Designing a minibinder against an Aspergillus F-box domain protein

The target was an F-box domain protein from Aspergillus, or possibly one domain of it, and the binder was a 64-residue miniprotein. All structures here are computer models, and all binding outcomes are predictions drawn from them, not measurements.

Target sequence: MLTHIQHLPLELREKLALLPESPSREELYVLWTHLLQRYFPFPLHGSLPNLRDLPDETAVKYALGNHQDSESSHIALAVGREYGPFDRLSFLHVFCQAEPKEEWHLAEMQNKLKEEMMKSSHCQIARGRGMTIHGAIVVGREVEFYKMKRDGSFECMAWLAQEKKSLHILRDMRIITSHLMQISYEVRLCD

Starting design: MKEIIYKFFPPFKNLDEKDQQFVLEFFEDFLDDGGGDDDFDDEDLAMIFEILLELIEKLLEKKR

Backbone model:
Amino acid sequence: MLTHIQHLPLELREKLALLPESPSREELYVLWTHLLQRYFPFPLHGSLPNLRDLPDETAVKYALGNHQDSESSHIALAVGREYGPFDRLSFLHVFCQAEPKEEWHLAEMQNKLKEEMMKSSHCQIARGRGMTIHGAIVVGREVEFYKMKRDGSFECMAWLAQEKKSLHILRDMRIITSHLMQISYEVRLCD
Amino acid sequence: MKEIIYKFFPPFKNLDEKDQQFVLEFFEDFLDDGGGDDDFDDEDLAMIFEILLELIEKLLEKKR
């Protein structure tokens, strides 16, 4: 039994239970967009999520950015806060890689992630905000989280006393969802 | 629930009512999302404590 994911809705638990060791790009997209939507309820496919009560008008409005290169196995997701029709500030970037992890691919993904997080940090600062920018690299069934502070420092996050950096989406899901919830509350503090 | 946080996180009492409610809301959301307190192991509890302490300290820092 997958005891570490029992807190999730049935649909997500089923997706996780059926996730292969080397998930496809589409499987990663579906899983991570639905997982992120749980903590940052952005509209998906042009409609609002039906998993919670409708937010009141004072609630944070979220948006999802998505970029897929048809020639790569990468998906770049960006969760942002929407302040108006053309006023979005991204705070969480999730890069998904469907192919097996290789050292040089990870370093390239880290550099690309850092670049996008830096752009988001500059945009936040330009609008008088200093929120920590968050990032994640997903390879297969594992994820590593990153943060970039206002001063531009970029670091891979370590968890538990053993400095665990790579989290397994089945065994470490409570850590993953706890971190996502922490980020959602950090967004609320920036008001 | 306030009594538990007062006991294990003394700086919580230095927050104003609005910030105390923010922390309580987070704690309740965290417990609800986790499927109840019986589903948490020792690693989960340690993480909750670290997250709550960090949140309380951030709120206190903003008031200086």
């Amino acid at each position: 039994m997958l005891t570490h994911i029992q807190h999730l809705p049935l649909e997500l638990r089923e997706k996780l239970a059926l996730l292969p060791e080397s998930p496809s790009r589409e499987e990663l997209y579906v899983l991570w967009t639905h997982l992120l939507q749980r903590y940052f309820p952005f509209p998906l496919h042009g409609s609002l999520p039906n998993l919670r009560d409708l937010p009141d008008e004072t609630a944070v409005k979220y948006a999802l950015g998505n970029h897929q290169d048809s020639e790569s196995s990468h998906i770049a997701l960006a969760v942002g806060r929407e302040y108006g029709p053309f006023d979005r500030l991204s705070f969480l970037h999730v890069f998904c890689q469907a192919e097996p992890k290789e050292e040089w691919h990870l370093a390239e993904m880290q550099n690309k992630l850092k670049e996008e997080m830096m752009k988001s940090s500059h945009c936040q600062i330009a609008r008088g905000r200093g929120m920590t920018i968050h990032g994640a690299i997903v390879v297969g069934r594992e994820v590593e989280f990153y943060k970039m502070k206002r001063d531009g420092s970029f670091e891979c996050m370590a968890w538990l006393a053993q400095e665990k950096k790579s989290l397994h989406i089945l065994r470490d899901m409570r850590i993953i969802t706890s971190h996502l919830m922490q980020i959602s509350y950090e967004v609320r503090l920036c008001d | 629930m306030k009594e538990i946080i007062y006991k294990f996180f003394p700086p919580f009492k230095n927050l104003d009512e609005k910030d105390q409610q923010f922390v309580l809301e987070f704690f309740e959301d965290f417990l609800d999302d986790g499927g109840g307190d019986d589903d948490f192991d020792d690693e989960d509890l340690a993480m909750i404590f670290e997250i709550l302490l960090e949140l309380i300290e951030k709120l206190l820092e903003k008031k200086r």

The starting design lay with its third and fourth helices against a target helix running from Arg174 to Leu189. On the binder's third helix, Phe22, Phe26 and Phe30 covered a stretch of target formed by Leu189, Tyr185, Met181 and Ser178. On the fourth, Met47, Ile51 and Leu59 added nonpolar contact. Around them, binder Glu25, Asp33, Asp44 and Lys58 formed salt bridges with target Arg188, Arg38, Arg174 and Glu186, respectively.

Each variant was made from the best design so far, the incumbent, and compared with it. Changes always refer to binder residues.

1. Asp33→Thr altered a third-helix residue that formed a salt bridge with target Arg38, hydrogen-bonded to Tyr39 and rested against Tyr39 and Met181. This variant was predicted to be a far weaker binder than the incumbent. It could not be placed on the target with confidence, so its contacts are unknown. Threonine is uncharged and cannot replace a carboxylate beside arginine, which probably cost the binder an anchor.

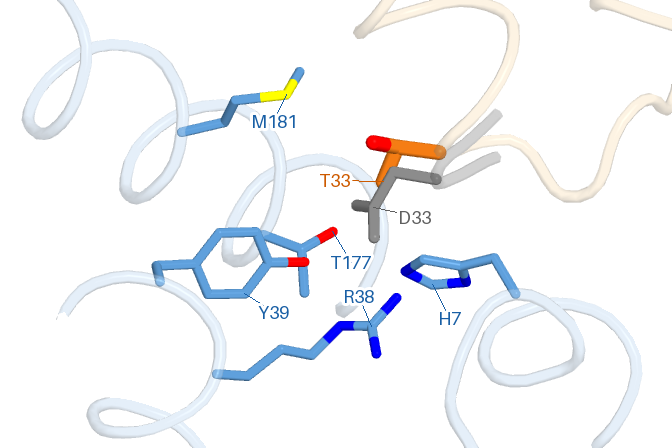
Asp33→Thr near target Arg38, Tyr39 and Met181, with the old side chain in gray, the new one in orange and target residues in blue. Only one of the repeated predictions is pictured each time, with dashes for its possible hydrogen bonds; the discussion ignores those that don't recur across predictions.

2. Glu54→Arg reversed the charge of a fourth-helix residue that hydrogen-bonded to target Gln182. Engineered into the incumbent, the change roughly preserved predicted binding. The arginine only grazed target Met157, Ala158, Trp159 and Gln182. The original hydrogen bond was apparently worth little, and the starting design remained the incumbent.

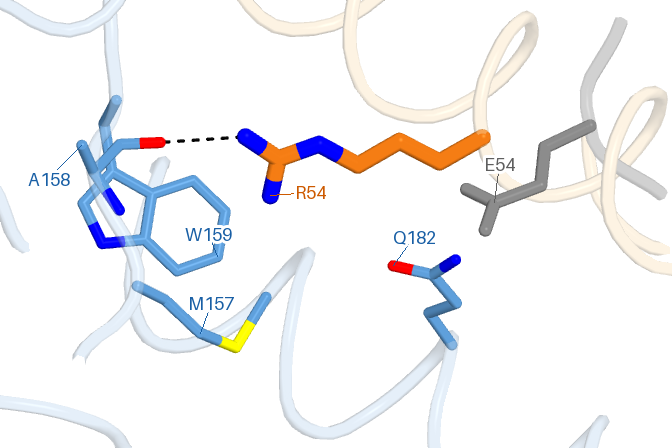
Glu54→Arg with target Met157, Ala158, Trp159 and Gln182.

3. Glu43→Asp shortened a fourth-helix side chain that leaned on Leu160, in a target loop. The modelled interaction kept about the strength of the incumbent's. Aspartate retained both the charge and the Leu160 contact, so the extra methylene seemed unimportant. With no gain, the change was not kept.

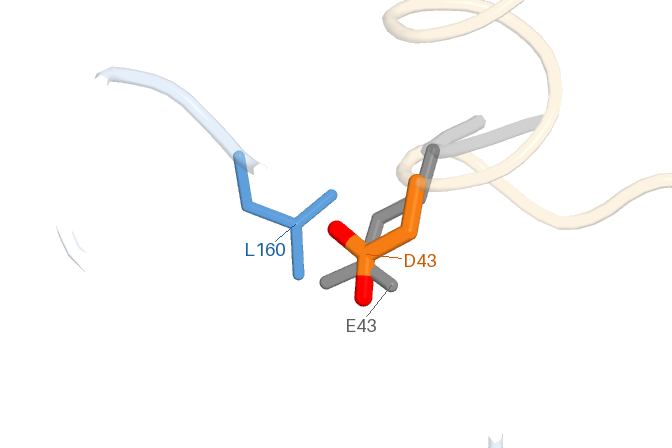
Glu43→Asp beside target Leu160.

4. Phe26→Val and Asp33→Val came together on the third helix. The phenylalanine had lain against target Met181 and Tyr185, while the aspartate had engaged Arg38, Tyr39 and Met181. Once both changes were made, the predicted interaction was severely undermined, and no reliable binding arrangement emerged. Valine offers neither a broad ring nor a charge, and its branching suits helices poorly. Losing the carboxylate might have been enough, as in variant 1, but the two effects could not be separated.

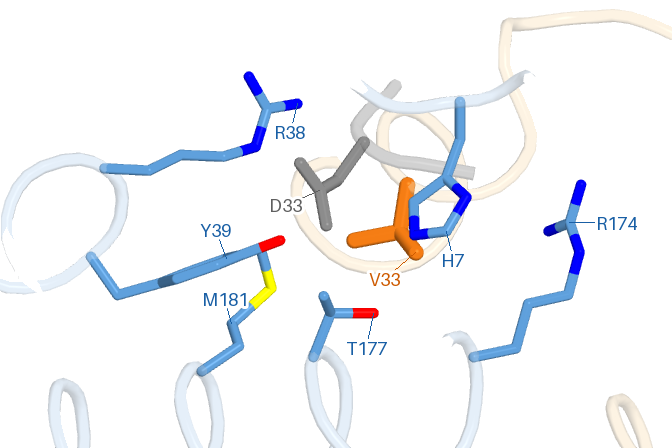
Asp33→Val, laid onto the earlier design's pose, with target Arg38, Tyr39, Arg174 and Met181.

5. Phe26→Tyr added a hydroxyl to the ring facing target Met181 and Tyr185, and Lys62→Tyr replaced a fourth-helix lysine that hydrogen-bonded to the backbone of target Leu189. Were the binder to take on both, the predicted result would be a loss of binding. The model again left the binder's position uncertain. A hydroxyl can be costly to bury, and the lysine's hydrogen bond may have been lost, but neither change could be singled out.

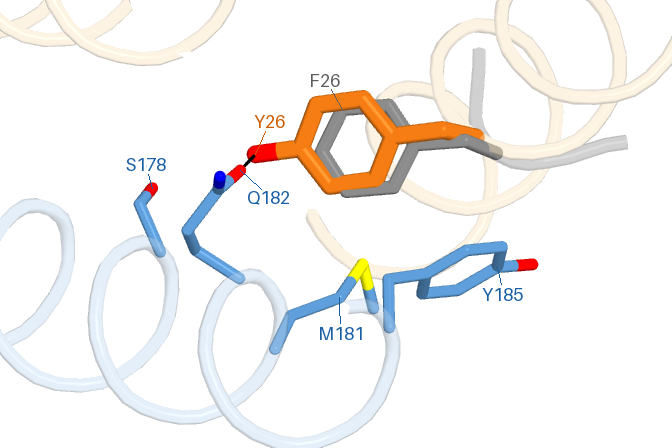
Phe26→Tyr with target Ser178, Met181, Gln182 and Tyr185.

6. Phe30→Leu put a smaller hydrophobic side chain where the third helix met target Ser178 and Met181. One would expect this variant to bind more tightly than the incumbent, and it took the incumbent's place. Leucine kept the same partners. Elsewhere, binder Phe26 reached target Gln182 and binder Glu50 hydrogen-bonded to the backbone of target Leu160 and Ala161, while the salt bridge from binder Glu25 to target Arg188 disappeared. Less bulk may have let the helices settle more snugly.

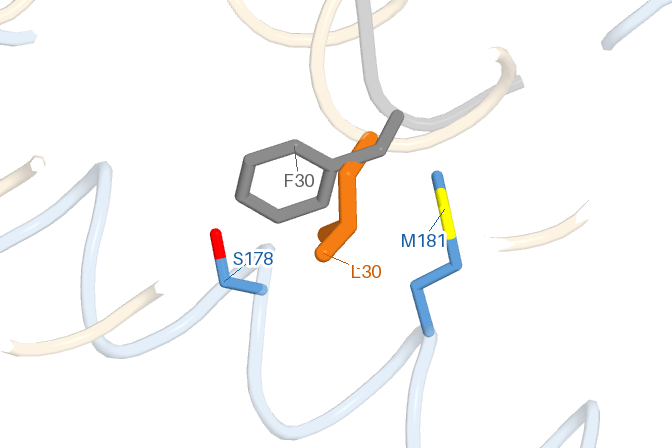
Phe30→Leu against target Ser178 and Met181.

7. Phe26→Met replaced the ring that now touched target Met181, Gln182 and Tyr185, and Asp33→Glu lengthened the acid held by Arg38 and Tyr39. This variant was a weaker predicted binder than the incumbent. Glutamate reproduced the aspartate's contacts, but methionine kept only Tyr185. Binder Phe40 also left target Arg174 and Glu50 lost its backbone hydrogen bonds, although Glu25 regained its salt bridge. Thinner packing at position 26 is a plausible cause, though neither change was tested alone.

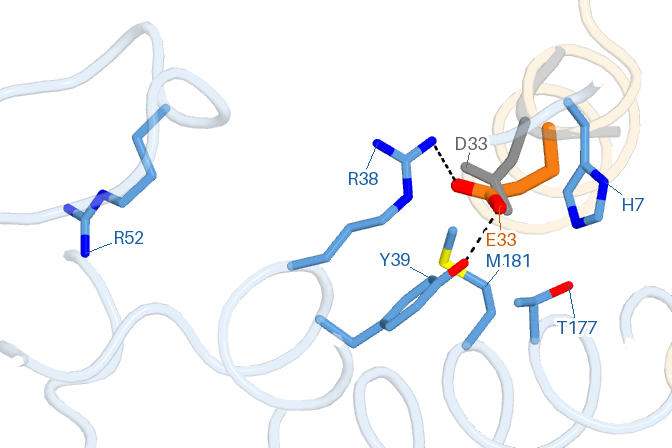
Asp33→Glu with target Arg38, Tyr39, Arg52 and Met181.

8. Ile48→Asp placed a charge at a fourth-helix position that only brushed target Ser178. Introduced into the incumbent, it greatly loosened predicted binding, and no trustworthy complex was obtained. So faint a contact hardly explains the result. The isoleucine may instead have supported the binder's own hydrophobic core, where a carboxylate would be disruptive.

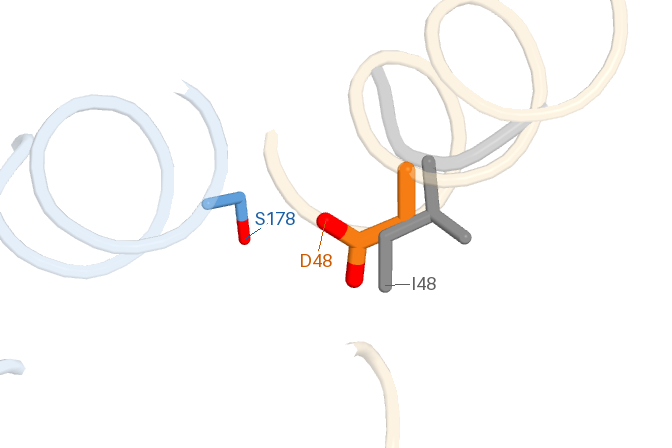
Ile48→Asp, laid onto the earlier design's pose, near target Ser178.

9. Leu59→Tyr enlarged a fourth-helix side chain that sat against target Leu189. The computed interaction lost a great deal of strength against the incumbent. Tyrosine still met Leu189, and binder Glu25 even recovered its salt bridge with target Arg188, so the contacts did not account for the loss. A larger, partly polar ring may simply have fitted poorly here.

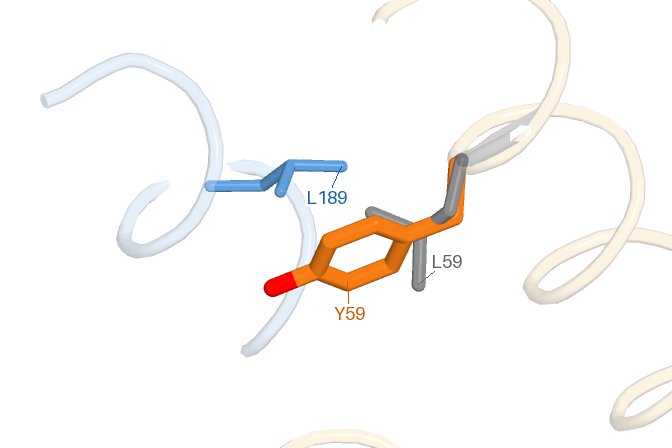
Leu59→Tyr beside target Leu189.

10. Phe22→Tyr added a hydroxyl to the third-helix ring nestled among target Tyr185, Arg188 and Leu189. Once it was made, the modelled interaction was weakened. The tyrosine hydrogen-bonded to the backbone of Tyr185 and stayed against Tyr185 and Leu189, but no longer rested on Arg188. The new hydrogen bond apparently did not repay the lost packing.

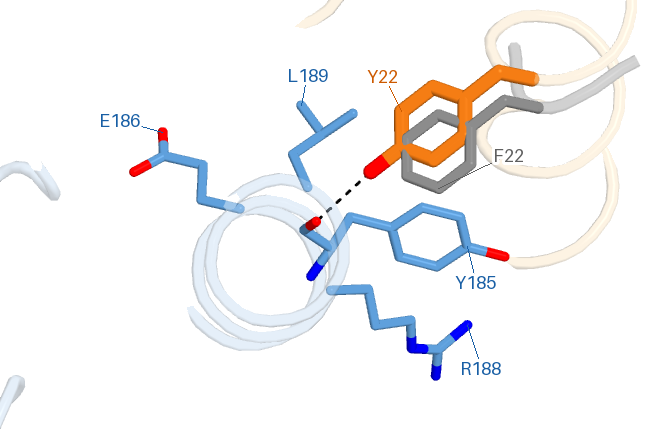
Phe22→Tyr with target Tyr185, Glu186, Arg188 and Leu189.

11. Glu43→Pro replaced a residue that, in this incumbent, touched target Leu160, formed a salt bridge with Lys164 and lay near the like-charged Asp172. Were the binder to adopt it, the expected result would be weaker binding. Proline made only glancing contact with Leu160, and binder Glu50 lost its hydrogen bond to that residue's backbone. Unlike the aspartate tolerated earlier, proline removed the charge and constrained the backbone, and either could have mattered.

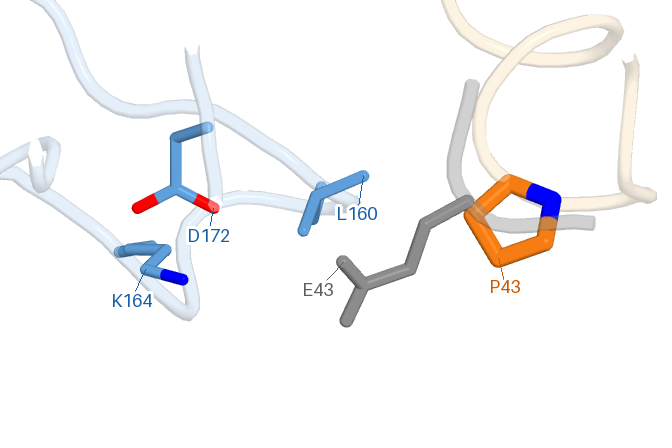
Glu43→Pro with target Leu160, Lys164 and Asp172.

12. Phe22→Leu removed the ring among target Tyr185, Arg188 and Leu189, while Glu43→Gln neutralized the acid beside Leu160, Lys164 and Asp172. One would expect this variant to bind more weakly than the incumbent. Leucine held Tyr185 and Leu189 but not Arg188, and glutamine kept Leu160 without the Lys164 salt bridge. Each change gave something up, so this variant could not show which was responsible.

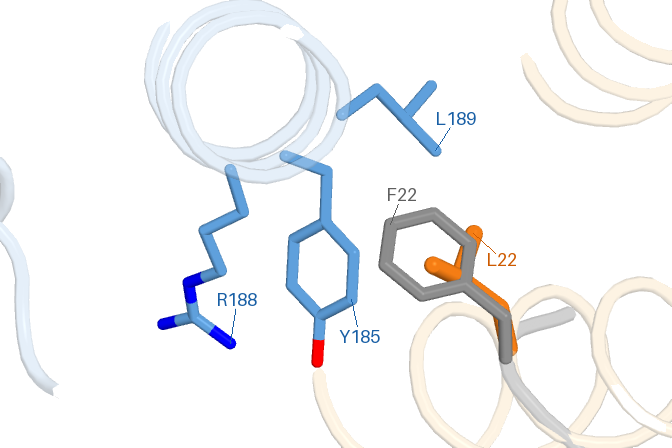
Phe22→Leu with target Tyr185, Arg188 and Leu189.

13. Phe22→Leu was next made alone, again replacing the ring against target Tyr185, Arg188 and Leu189. The variant was predicted to be a weaker binder than the incumbent. The Arg188 contact again vanished, and binder Met47 shifted from target Ser178 toward Leu160, Lys164 and Leu167. This change therefore sufficed for a predicted loss. Since tyrosine had also given up Arg188, phenylalanine's particular fit there probably mattered.

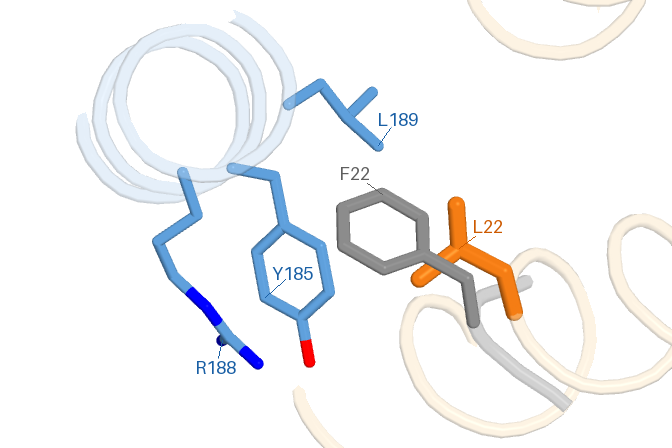
Phe22→Leu on its own, with target Tyr185, Arg188 and Leu189.

14. Met47→Leu and Ile51→Met altered neighboring turns of the fourth helix. Met47 had contacted target Ile175 and Ser178, and Ile51 had contacted Trp159, Ser178 and Gln182. Engineered into the incumbent, the pair tightened predicted binding and was carried forward. Leu47 now met Trp159 and Ile175, while Met51 lay along Ser178, His179 and Gln182. Binder Glu25 gained a backbone hydrogen bond with target Tyr185, whereas Glu50 lost its backbone hydrogen bonds and Glu54 lost a salt bridge to target Lys147. Better nonpolar fit probably outweighed those losses, though the credit belongs to the pair.

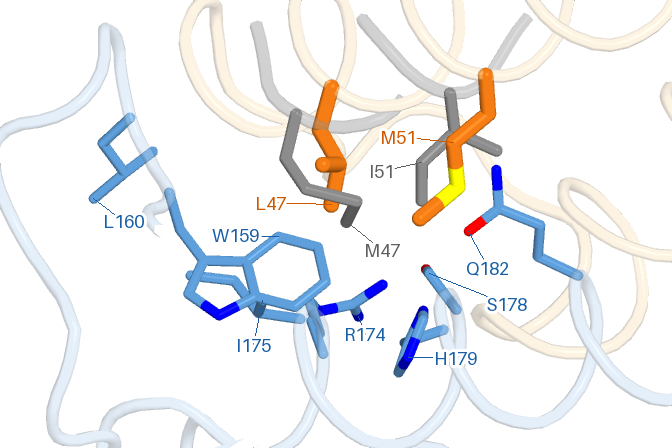
Met47→Leu and Ile51→Met with target Trp159, Ile175, Ser178, His179 and Gln182.

15. Phe22→Leu was made in this new incumbent, whose phenylalanine still touched target Tyr185, Arg188 and Leu189. The predicted interaction lost strength against the incumbent. Leucine once more missed Arg188, although binder Leu55 picked up contact with target Leu189. Repacking the fourth helix had apparently not eased the need for the ring.

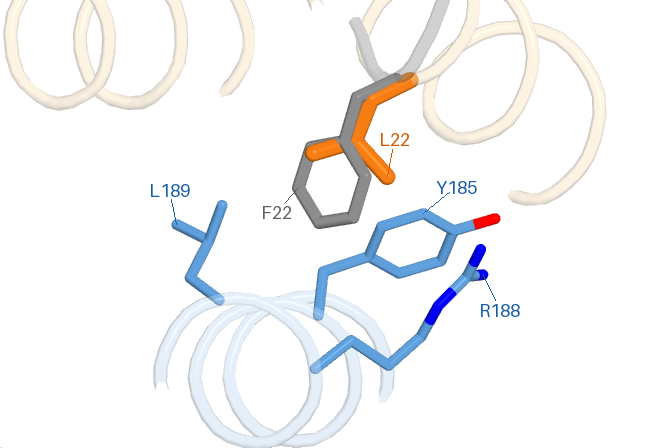
Phe22→Leu in the Leu47 and Met51 background, with target Tyr185, Arg188 and Leu189.

16. Asp44→Glu lengthened a fourth-helix acid that, in the incumbent, rested against target Arg174 without its original salt bridge. Once the change was made, the modelled interaction was strengthened, and the variant became the incumbent. Glutamate likewise lay against Arg174, and binder Glu43 lost contact with target Leu160. The contacts offered no clear explanation, though glutamate's longer reach or greater helix propensity may have helped.

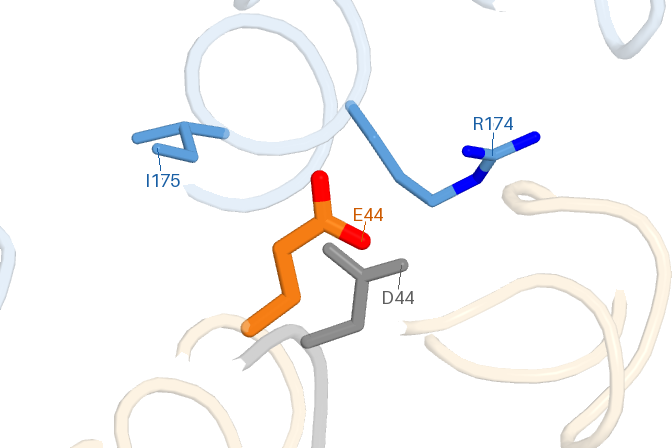
Asp44→Glu with target Arg174 and Ile175.

The best design overall was variant 16, carrying Phe30→Leu, Asp44→Glu, Met47→Leu and Ile51→Met. It was predicted to bind far better than the starting design, and its interface was modelled with confidence.

Final design: MKEIIYKFFPPFKNLDEKDQQFVLEFFEDLLDDGGGDDDFDDEELALIFEMLLELIEKLLEKKR

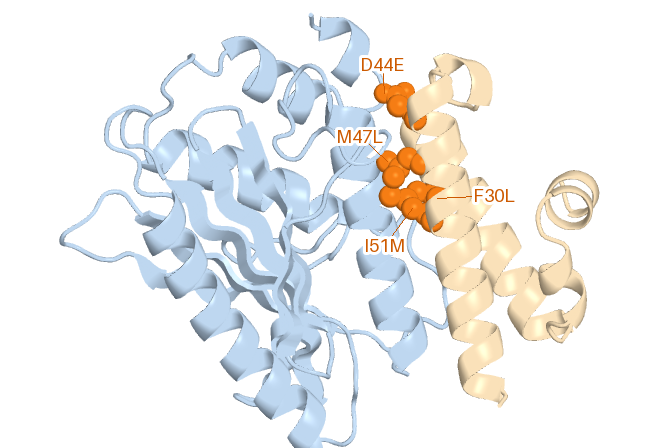
The whole final complex, with the target in pale blue, the binder in pale orange and side chains that differ from the start as orange spheres.

For this target, the predictions favored well-fitted hydrophobic side chains along the Arg174 to Leu189 helix. They preferred phenylalanine at binder position 22, against target Tyr185, Arg188 and Leu189, and leucine at 30 and 59, against Met181 and Leu189, respectively. Leu47 and Met51 were favored together for the patch around target Trp159, Ile175 and His179. Phe26 also appeared worth keeping, although it was never changed alone.

Among the charged positions, the predictions favored an acid at binder position 33, facing target Arg38 and Tyr39, and glutamate at 44, beside Arg174. Position 54 tolerated a charge reversal, and 43 accepted either acid. They argued against leucine or tyrosine at 22, an uncharged branched residue at 33, proline at 43, aspartate in place of Ile48 and tyrosine at 59. An extra hydrogen bond or salt bridge was no guarantee of better predicted binding, and the fit of the nonpolar side chains seemed the better guide.